# Mutating a nanobody against a Campylobacter DUF4102 domain-containing protein

The starting design was a 121-residue nanobody set against a helix and neighbouring loops and strands of its target, a DUF4102 domain-containing protein from Campylobacter. All structures and binding effects described here were computed, not measured.

Target sequence: MLTQKDIVNISPKDKKFLISDSDNLFVLVYPSGKKSFVFDCKDPKTRKLKRITLGQFPQISIKEARDKKMR

Starting design: QVQLVESGGGLVQAGGSLRLSCAASGFTVSDYVMHWYRQAPGKEREWVAAIEYGRGSTHYADSVKGRFTISRDNAKNTVYLQMNSLKPEDTAVYYCNVQILDSSGKALDYWGQGTQVTVSS

Backbone model:
Amino acid sequence: MLTQKDIVNISPKDKKFLISDSDNLFVLVYPSGKKSFVFDCKDPKTRKLKRITLGQFPQISIKEARDKKMR
Amino acid sequence: QVQLVESGGGLVQAGGSLRLSCAASGFTVSDYVMHWYRQAPGKEREWVAAIEYGRGSTHYADSVKGRFTISRDNAKNTVYLQMNSLKPEDTAVYYCNVQILDSSGKALDYWGQGTQVTVSS
């Protein structure tokens, strides 16, 4: 699982990429330096995978992102 | 108070060189990952280079690799970007950036005011 320290130490790359925290919770890192918490889940109606944006680091913490995932 | 002040930008002909400086205060640059970003008019900001805390491993975007060098001078608490073989597409405002974790574990994101680099053909 990621810490706040781990996330501040992530450097961007030329293309966006994911770093896993826990079951289906990721940090999506953009070339702009933007770091978004995303959650991959199945839509209960369509049964298709979808990605929900929970918020952006550092405006929300990794703990807040985990809390939002659990709702 | 954390501050980042960029300098060293200017007008230069293609093929030329510039060295940018990022003078930091309120923290020690070798304790954090330091970044350079740039933003051209009408485009999203893009990452350029990073220097890691501690021993100072460096990383570069593919578009600048081999032409730009990030470095730091710990005695001056300053980060540099040496830009060689400049191209018109390097024209942008260049920003230095740091993310710092406070004593309570809250992350804070700091940016300088930027310095303009203009590369003429």
């Amino acid at each position: 699982m990621l810490t706040q320290k781990d996330i501040v130490n992530i450097s961007p790359k030329d293309k966006k990429f994911l770093i896993s925290d826990s079951d289906n919770l990721f940090v999506l890192v953009y070339p702009s330096g933007k770091k978004s918490f995303v959650f991959d889940c199945k839509d209960p109606k369509t049964r298709k995978l979808k990605r929900i944006t929970l918020g952006q680091f550092p405006q929300i913490s990794i703990k807040e992102a985990r809390d939002k995932k659990m709702r | 108070q954390v501050q980042l002040v960029e300098s060293g930008g200017g007008l230069v002909q293609a093929g030329g060189s510039l060295r940018l400086s990022c003078a930091a205060s309120g923290f020690t640059v070798s304790d954090y990952v330091m970044h350079w970003y740039r933003q051209a008019p009408g485009k999203e900001r893009e990452w350029v280079a990073a220097i890691e805390y501690g021993r100072g491993s460096t990383h570069y975007a593919d578009s600048v690799k081999g032409r730009f060098t990030i470095s730091r001078d710990n005695a001056k608490n300053t980060v540099y970007l040496q830009m060689n073989s400049l191209k018109p597409e390097d024209t942008a405002v260049y920003y230095c950036n740091v993310q710092i974790l406070d004593s309570s574990g809250k992350a804070l994101d700091y940016w300088g005011q930027g310095t303009q680099v203009t590369v003429s053909s």

Numbering is sequential along each chain and follows no antibody scheme. At the target helix, binder V33 and Y53 rested on N9, binder L101 lay against Q4 and K5, and binder Q99 touched V8 while hydrogen-bonding to target K35. Binder H35, Y37 and W47 covered the target loop from S11 to K13. In CDR3, A107 and D109 met target F57 and P58.

Each candidate was made from, and compared with, the best design so far, called the reference.

## V to A at position 33 and D to M at position 109

Together, V to A at position 33 and D to M at position 109 were a predicted gain for binding. In CDR1, A33 still touched target N9 and added a backbone hydrogen bond to it, while M109 gave up the contact with target P58. Binder H35 and E52 gained hydrogen bonds to target S11, and binder Y32 reached target V8, although bonds to target Q4, P31 and S32 disappeared. The smaller alanine may have let CDR1 settle closer, but neither mutation was tested alone. The candidate became the reference.

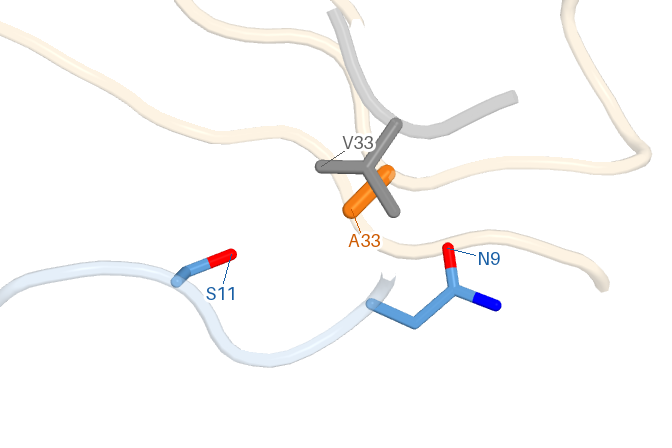
V to A at position 33 beside target N9 and S11, with the old side chain gray, the new one orange and target residues blue. Dashes in these pictures mark polar contacts in a single prediction; the text goes by what most predictions agree on, which may be fewer bonds.

## Q to I at position 99 and G to D at position 105

For Q to I at position 99 with G to D at position 105, both in CDR3, the predicted consequence for complex formation was a loss. I99 preserved the packing against target V8 and F57, but its hydrocarbon side chain could not hydrogen-bond to target K35. Binder H35 also lost its bond to target S11. Where glycine had grazed target Q4, D105 rested against it and formed a backbone hydrogen bond. The pair was discarded.

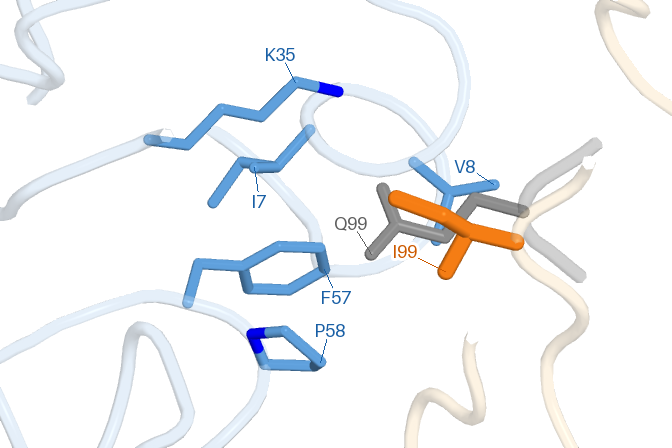
Q to I at position 99 among target V8, K35 and F57.

## Y to R at position 53 and Q to R at position 99

Bearing Y to R at position 53 and Q to R at position 99, the binder was predicted to bind far less strongly. Y53, in CDR2, had leaned on target N9, and Q99 had bonded to target K35. The candidate could not be placed reliably and was dropped. Repulsion between arginine and that lysine is plausible, though either mutation could have been responsible.

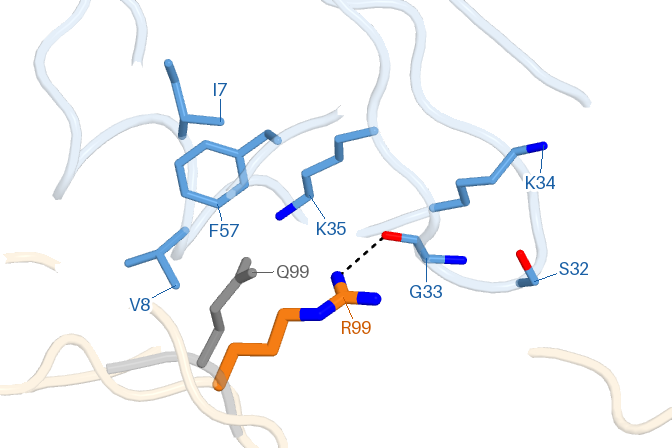
Q to R at position 99 near target V8, K34, K35 and F57.

## G to D at position 105

Taken alone, G to D at position 105 gave a variant expected to bind about as tightly as the reference. D105 again turned a glancing touch on target Q4 into packing and a backbone hydrogen bond, but it was not adopted. This neutral result pointed to I99 as the liability in the earlier pair.

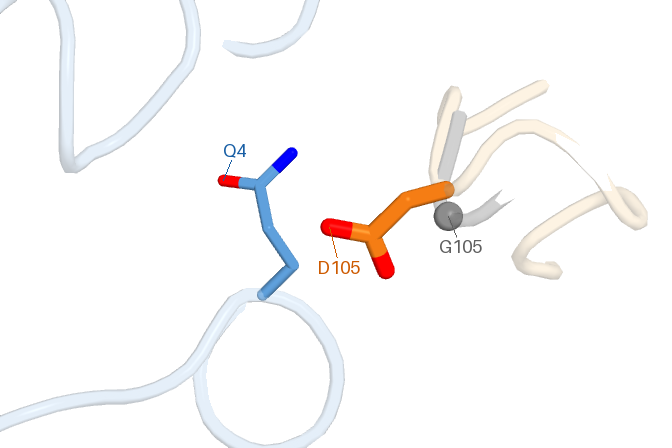
G to D at position 105 beside target Q4.

## Q to V at position 99

Following Q to V at position 99, predicted binding was sharply reduced. No dependable model of the complex emerged, and the reference stood. Short, branched and nonpolar, valine could not reproduce glutamine's bond to target K35, and it may also have reached target V8 and F57 poorly.

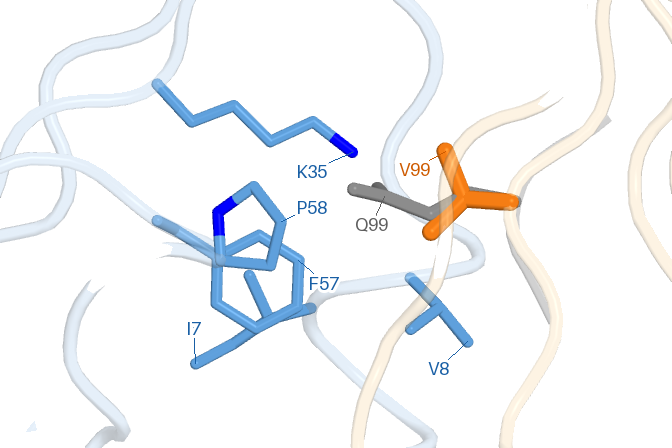
Q to V at position 99 with target V8, K35 and F57.

## Q to S at position 99

Under Q to S at position 99, computed affinity went down. S99 still touched target V8 but lost both F57 and the bond to K35. Serine can form hydrogen bonds, so the likely shortfall was reach. A regained backbone bond between binder W47 and target P31 did not compensate, and glutamine stayed.

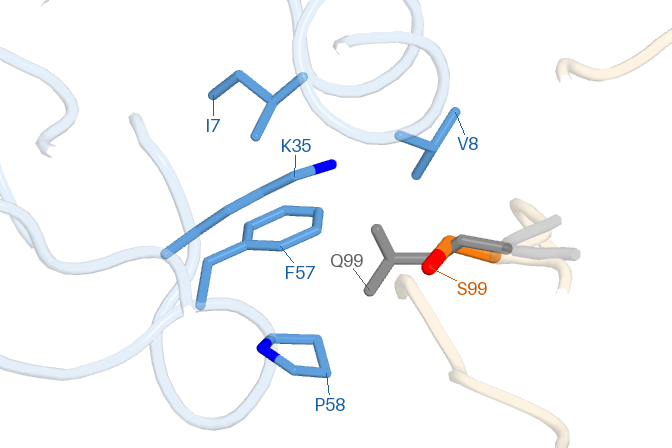
Q to S at position 99 with target V8, K35 and F57.

## A to Y at position 50 and A to M at position 107

Combining A to Y at position 50 with A to M at position 107 was a large predicted loss for binding. A50, in CDR2, had only brushed target S11, while A107 had sat against target F57. Either larger side chain might have crowded the interface, but without a trustworthy bound structure the cause remained open. Both alanines were kept.

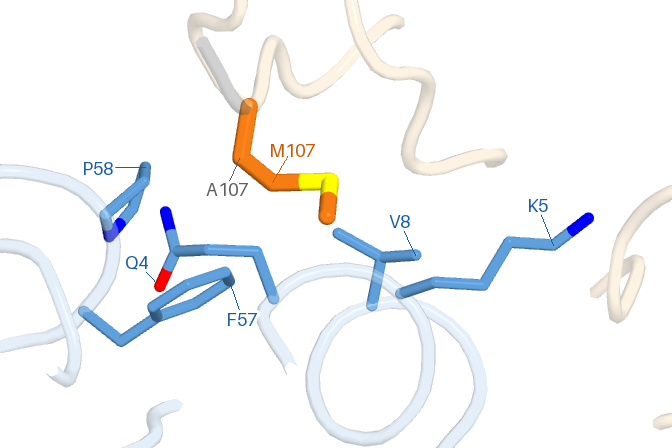
A to M at position 107, laid onto the reference's pose, near target V8, F57 and P58.

## A to T at position 33

The modelled consequence of A to T at position 33 was a large loss in complex formation. Alanine had fitted against target N9, whereas the threonine candidate found no convincing placement and was rejected. A branched side chain may have been awkward here, although the similarly shaped valine had been accommodated in the starting design, so bulk was at most a partial explanation.

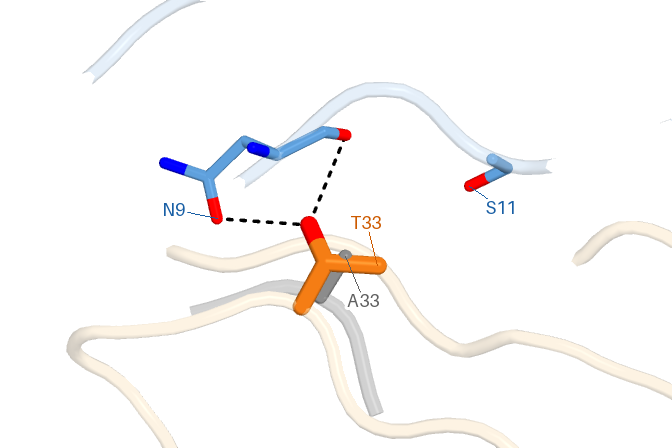
A to T at position 33 beside target N9 and S11.

## A to N at position 50 and E to H at position 52

With A to N at position 50 and E to H at position 52, the binder was expected to bind much less strongly. Both CDR2 positions had faced target S11, with E52 hydrogen-bonding to it. The mutations may have disturbed that fit, but the new arrangement was too uncertain to read. Neither was retained.

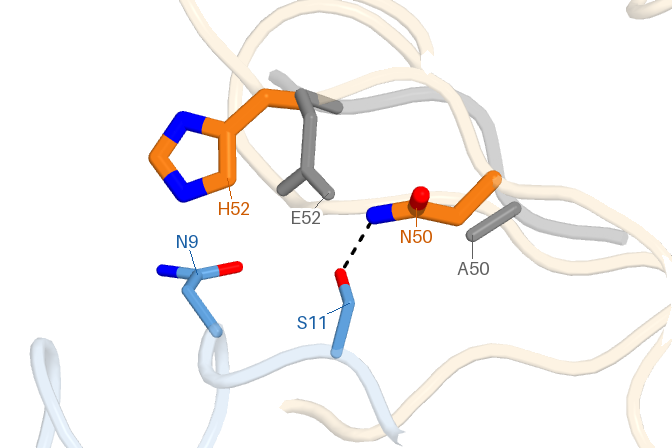
E to H at position 52 and A to N at position 50 near target N9 and S11.

## G to D at position 105 and L to T at position 108

Taken together, G to D at position 105 and L to T at position 108 gave a variant predicted to bind more tightly than the reference. D105 made its familiar contacts with target Q4, while CDR3 position 108 had no lasting target contact before or after. Since D105 alone had been neutral, T108 appeared to matter, by itself or in combination. The contacts did not explain why. Both mutations entered the new reference.

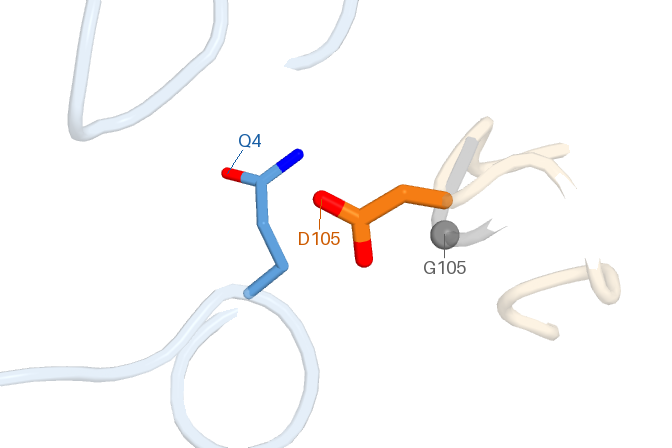
G to D at position 105 next to target Q4.

## Q to I at position 99, with D105 and T108

After Q to I at position 99 in this reference, modelled binding was reduced. Isoleucine again held target V8 and F57 but gave up the bond to K35. Binder Y37 and R45 gained contacts, while binder Y32, A33 and H35 lost some with target K5, N9 and S11. Nonpolar packing apparently could not replace glutamine's amide, and the mutation was set aside.

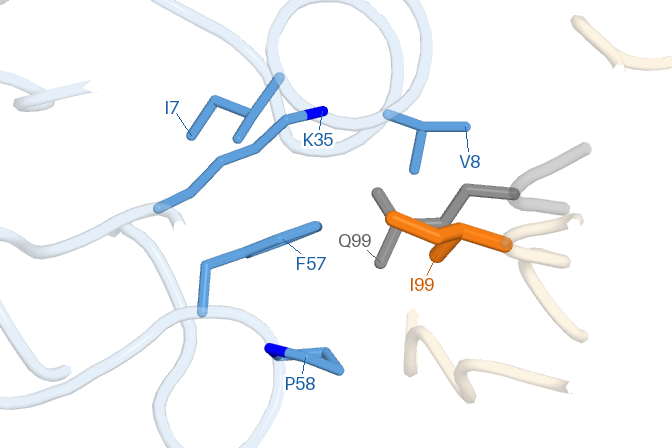
Q to I at position 99 near target V8, K35 and F57.

## A to Q at position 33 and Y to L at position 53

Under A to Q at position 33 and Y to L at position 53, predicted affinity fell steeply. Both original residues had pressed against target N9, so lengthening one and removing the other's aromatic ring may have spoiled that fit. No credible complex was available to check this, and the reference was unchanged.

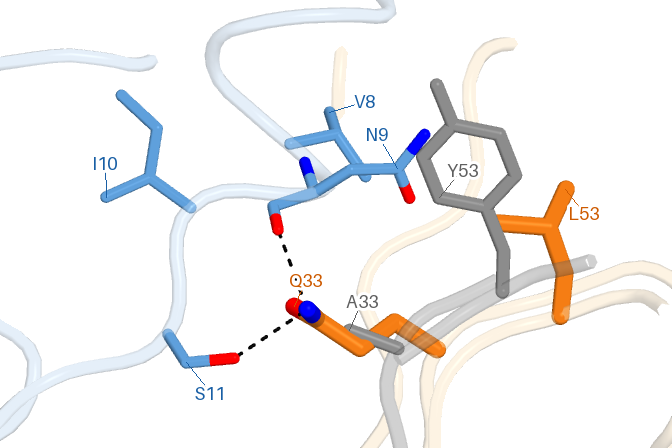
A to Q at position 33 and Y to L at position 53 around target V8, N9 and S11.

## Y to G at position 32 and A to S at position 33

Pairing Y to G at position 32 with A to S at position 33 was a large computed loss for binding. The tyrosine in CDR1 had covered target K5 and V8, and glycine engaged neither. S33 hydrogen-bonded to target N9 but lacked alanine's packing and backbone bond, and binder H35 and E52 lost their bonds to target S11. Glycine may have loosened the loop as well as removing a contact surface, though this pair could not separate the mutations. It was not carried forward.

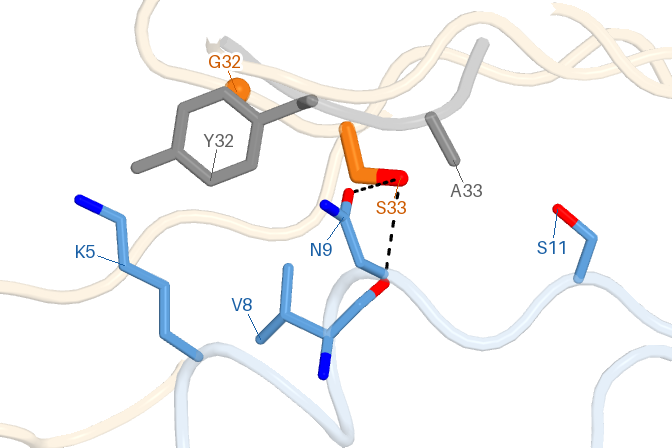
A to S at position 33 and Y to G at position 32 with target K5, V8, N9 and S11.

## Q to M at position 99 and D to L at position 105

For Q to M at position 99 with D to L at position 105, the expected effect on complex formation was a loss. Methionine, similar in length to glutamine, reached target V8 and F57 but made no bond to K35. L105 kept the backbone bond to target Q4 without the packing, and binder Y32 lost hold of target K5. Either mutation could have contributed, and neither was kept.

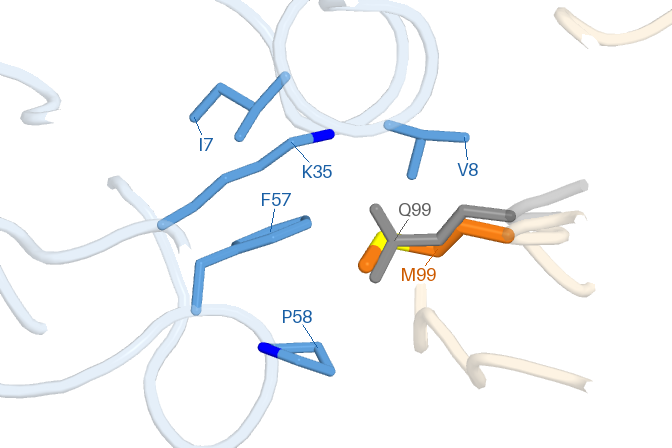
Q to M at position 99 among target V8, K35 and F57.

## A to P at position 107

Bearing A to P at position 107, the binder was predicted to bind far less strongly. Proline touched target F57 and P58 as alanine had, so the contacts offered no explanation. Its ring restricts the backbone and removes an amide hydrogen, which may have strained CDR3. Alanine remained.

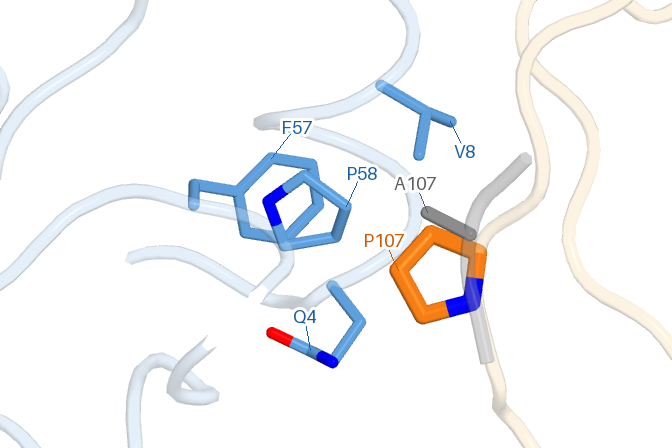
A to P at position 107 beside target F57 and P58.

## A to Q at position 50 and Q to V at position 99

The variant with A to Q at position 50 and Q to V at position 99 was expected to bind much less tightly than the reference. It added bulk near target S11 and removed the amide that bonded to target K35, and its position on the target was unresolved. V99 alone had already fared badly, so this discarded candidate said little about position 50.

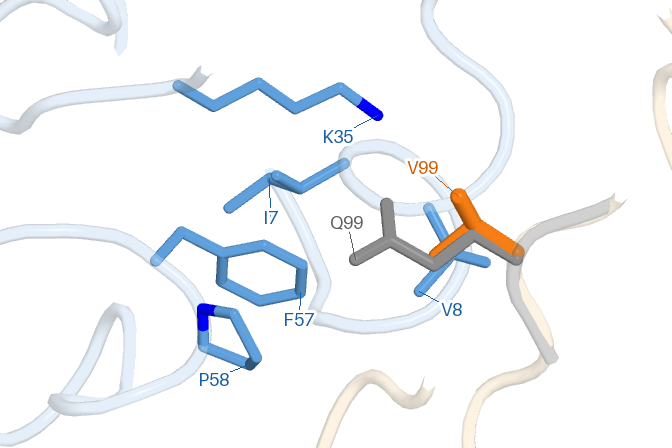
Q to V at position 99, laid onto the reference's pose, near target V8, K35 and F57.

## A to S at position 33

Following A to S at position 33 alone, predicted binding was enhanced. Serine kept alanine's packing and backbone hydrogen bond with target N9 and added a bond to that residue's main chain. Binder H35 also gained contact with target P12. A hydroxyl on a small, unbranched side chain seemed to suit this site, which implicated the removal of binder Y32 in the earlier pair. The candidate became the reference.

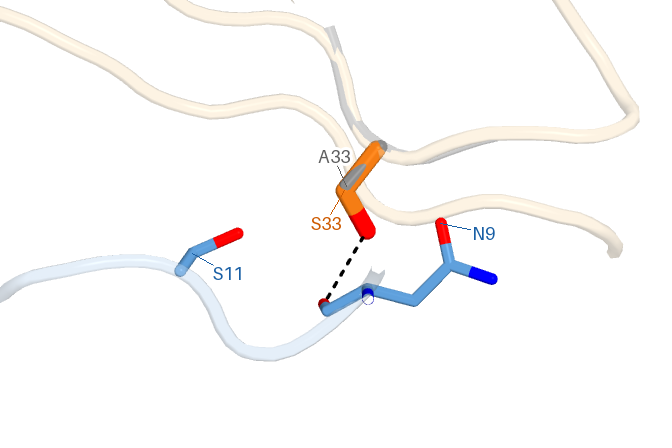
A to S at position 33 beside target N9 and S11.

## Q to I at position 99, with S33

Under Q to I at position 99 in the serine-bearing reference, computed affinity dropped sharply. Packing against target V8 and F57 again survived while the K35 bond vanished. Binder Y32 also left target K5 and V8, and binder S33 traded its backbone bond to target N9 for a side-chain bond, suggesting that the disturbance spread into CDR1. The mutation was rejected.

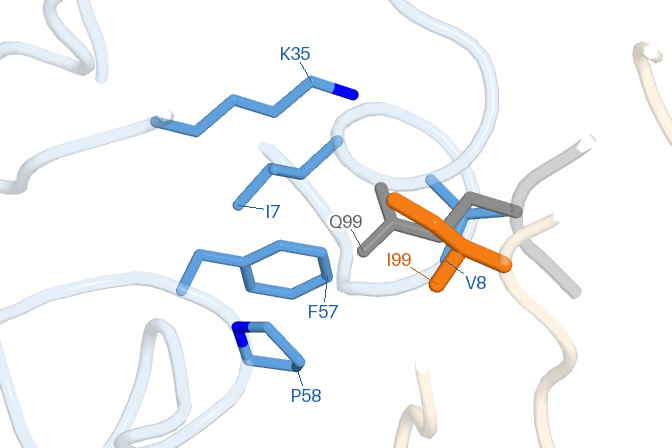
Q to I at position 99 with target V8, K35 and F57.

## The final design and what the target wants

The best design carried V to S at position 33, G to D at position 105, L to T at position 108 and D to M at position 109. It was predicted to bind far better than the starting design, with moderate confidence in the modelled interface.

Final design: QVQLVESGGGLVQAGGSLRLSCAASGFTVSDYSMHWYRQAPGKEREWVAAIEYGRGSTHYADSVKGRFTISRDNAKNTVYLQMNSLKPEDTAVYYCNVQILDSSDKATMYWGQGTQVTVSS

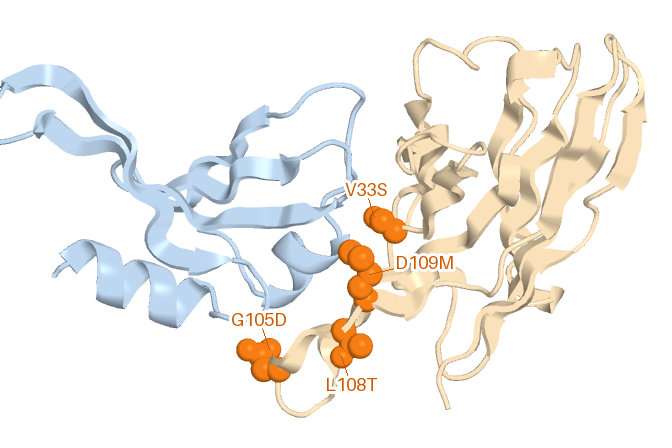
The whole final complex, with the target pale blue, the binder pale orange and side chains that differ from the start as orange spheres.

The predictions most consistently favored glutamine at binder position 99, long enough to lie against target V8 and F57 and able to hydrogen-bond to K35. At position 33 they favored a small, unbranched residue facing target N9, preferably serine. They also favored keeping binder Y32 over target K5 and V8, and binder A107 against target F57 and P58. D105 helped only when accompanied by T108, and the contribution of M109 was never isolated.

Binder Y53 and L101 completed the cover of the helix, while H35, Y37, W47 and D62 met the target's loops, although none was tested individually. The predictions argued against nonpolar or shortened side chains at position 99, threonine at 33 and proline at 107. Less directly, from paired mutations, they also argued against glycine at 32, arginine at 99 and larger residues at 50.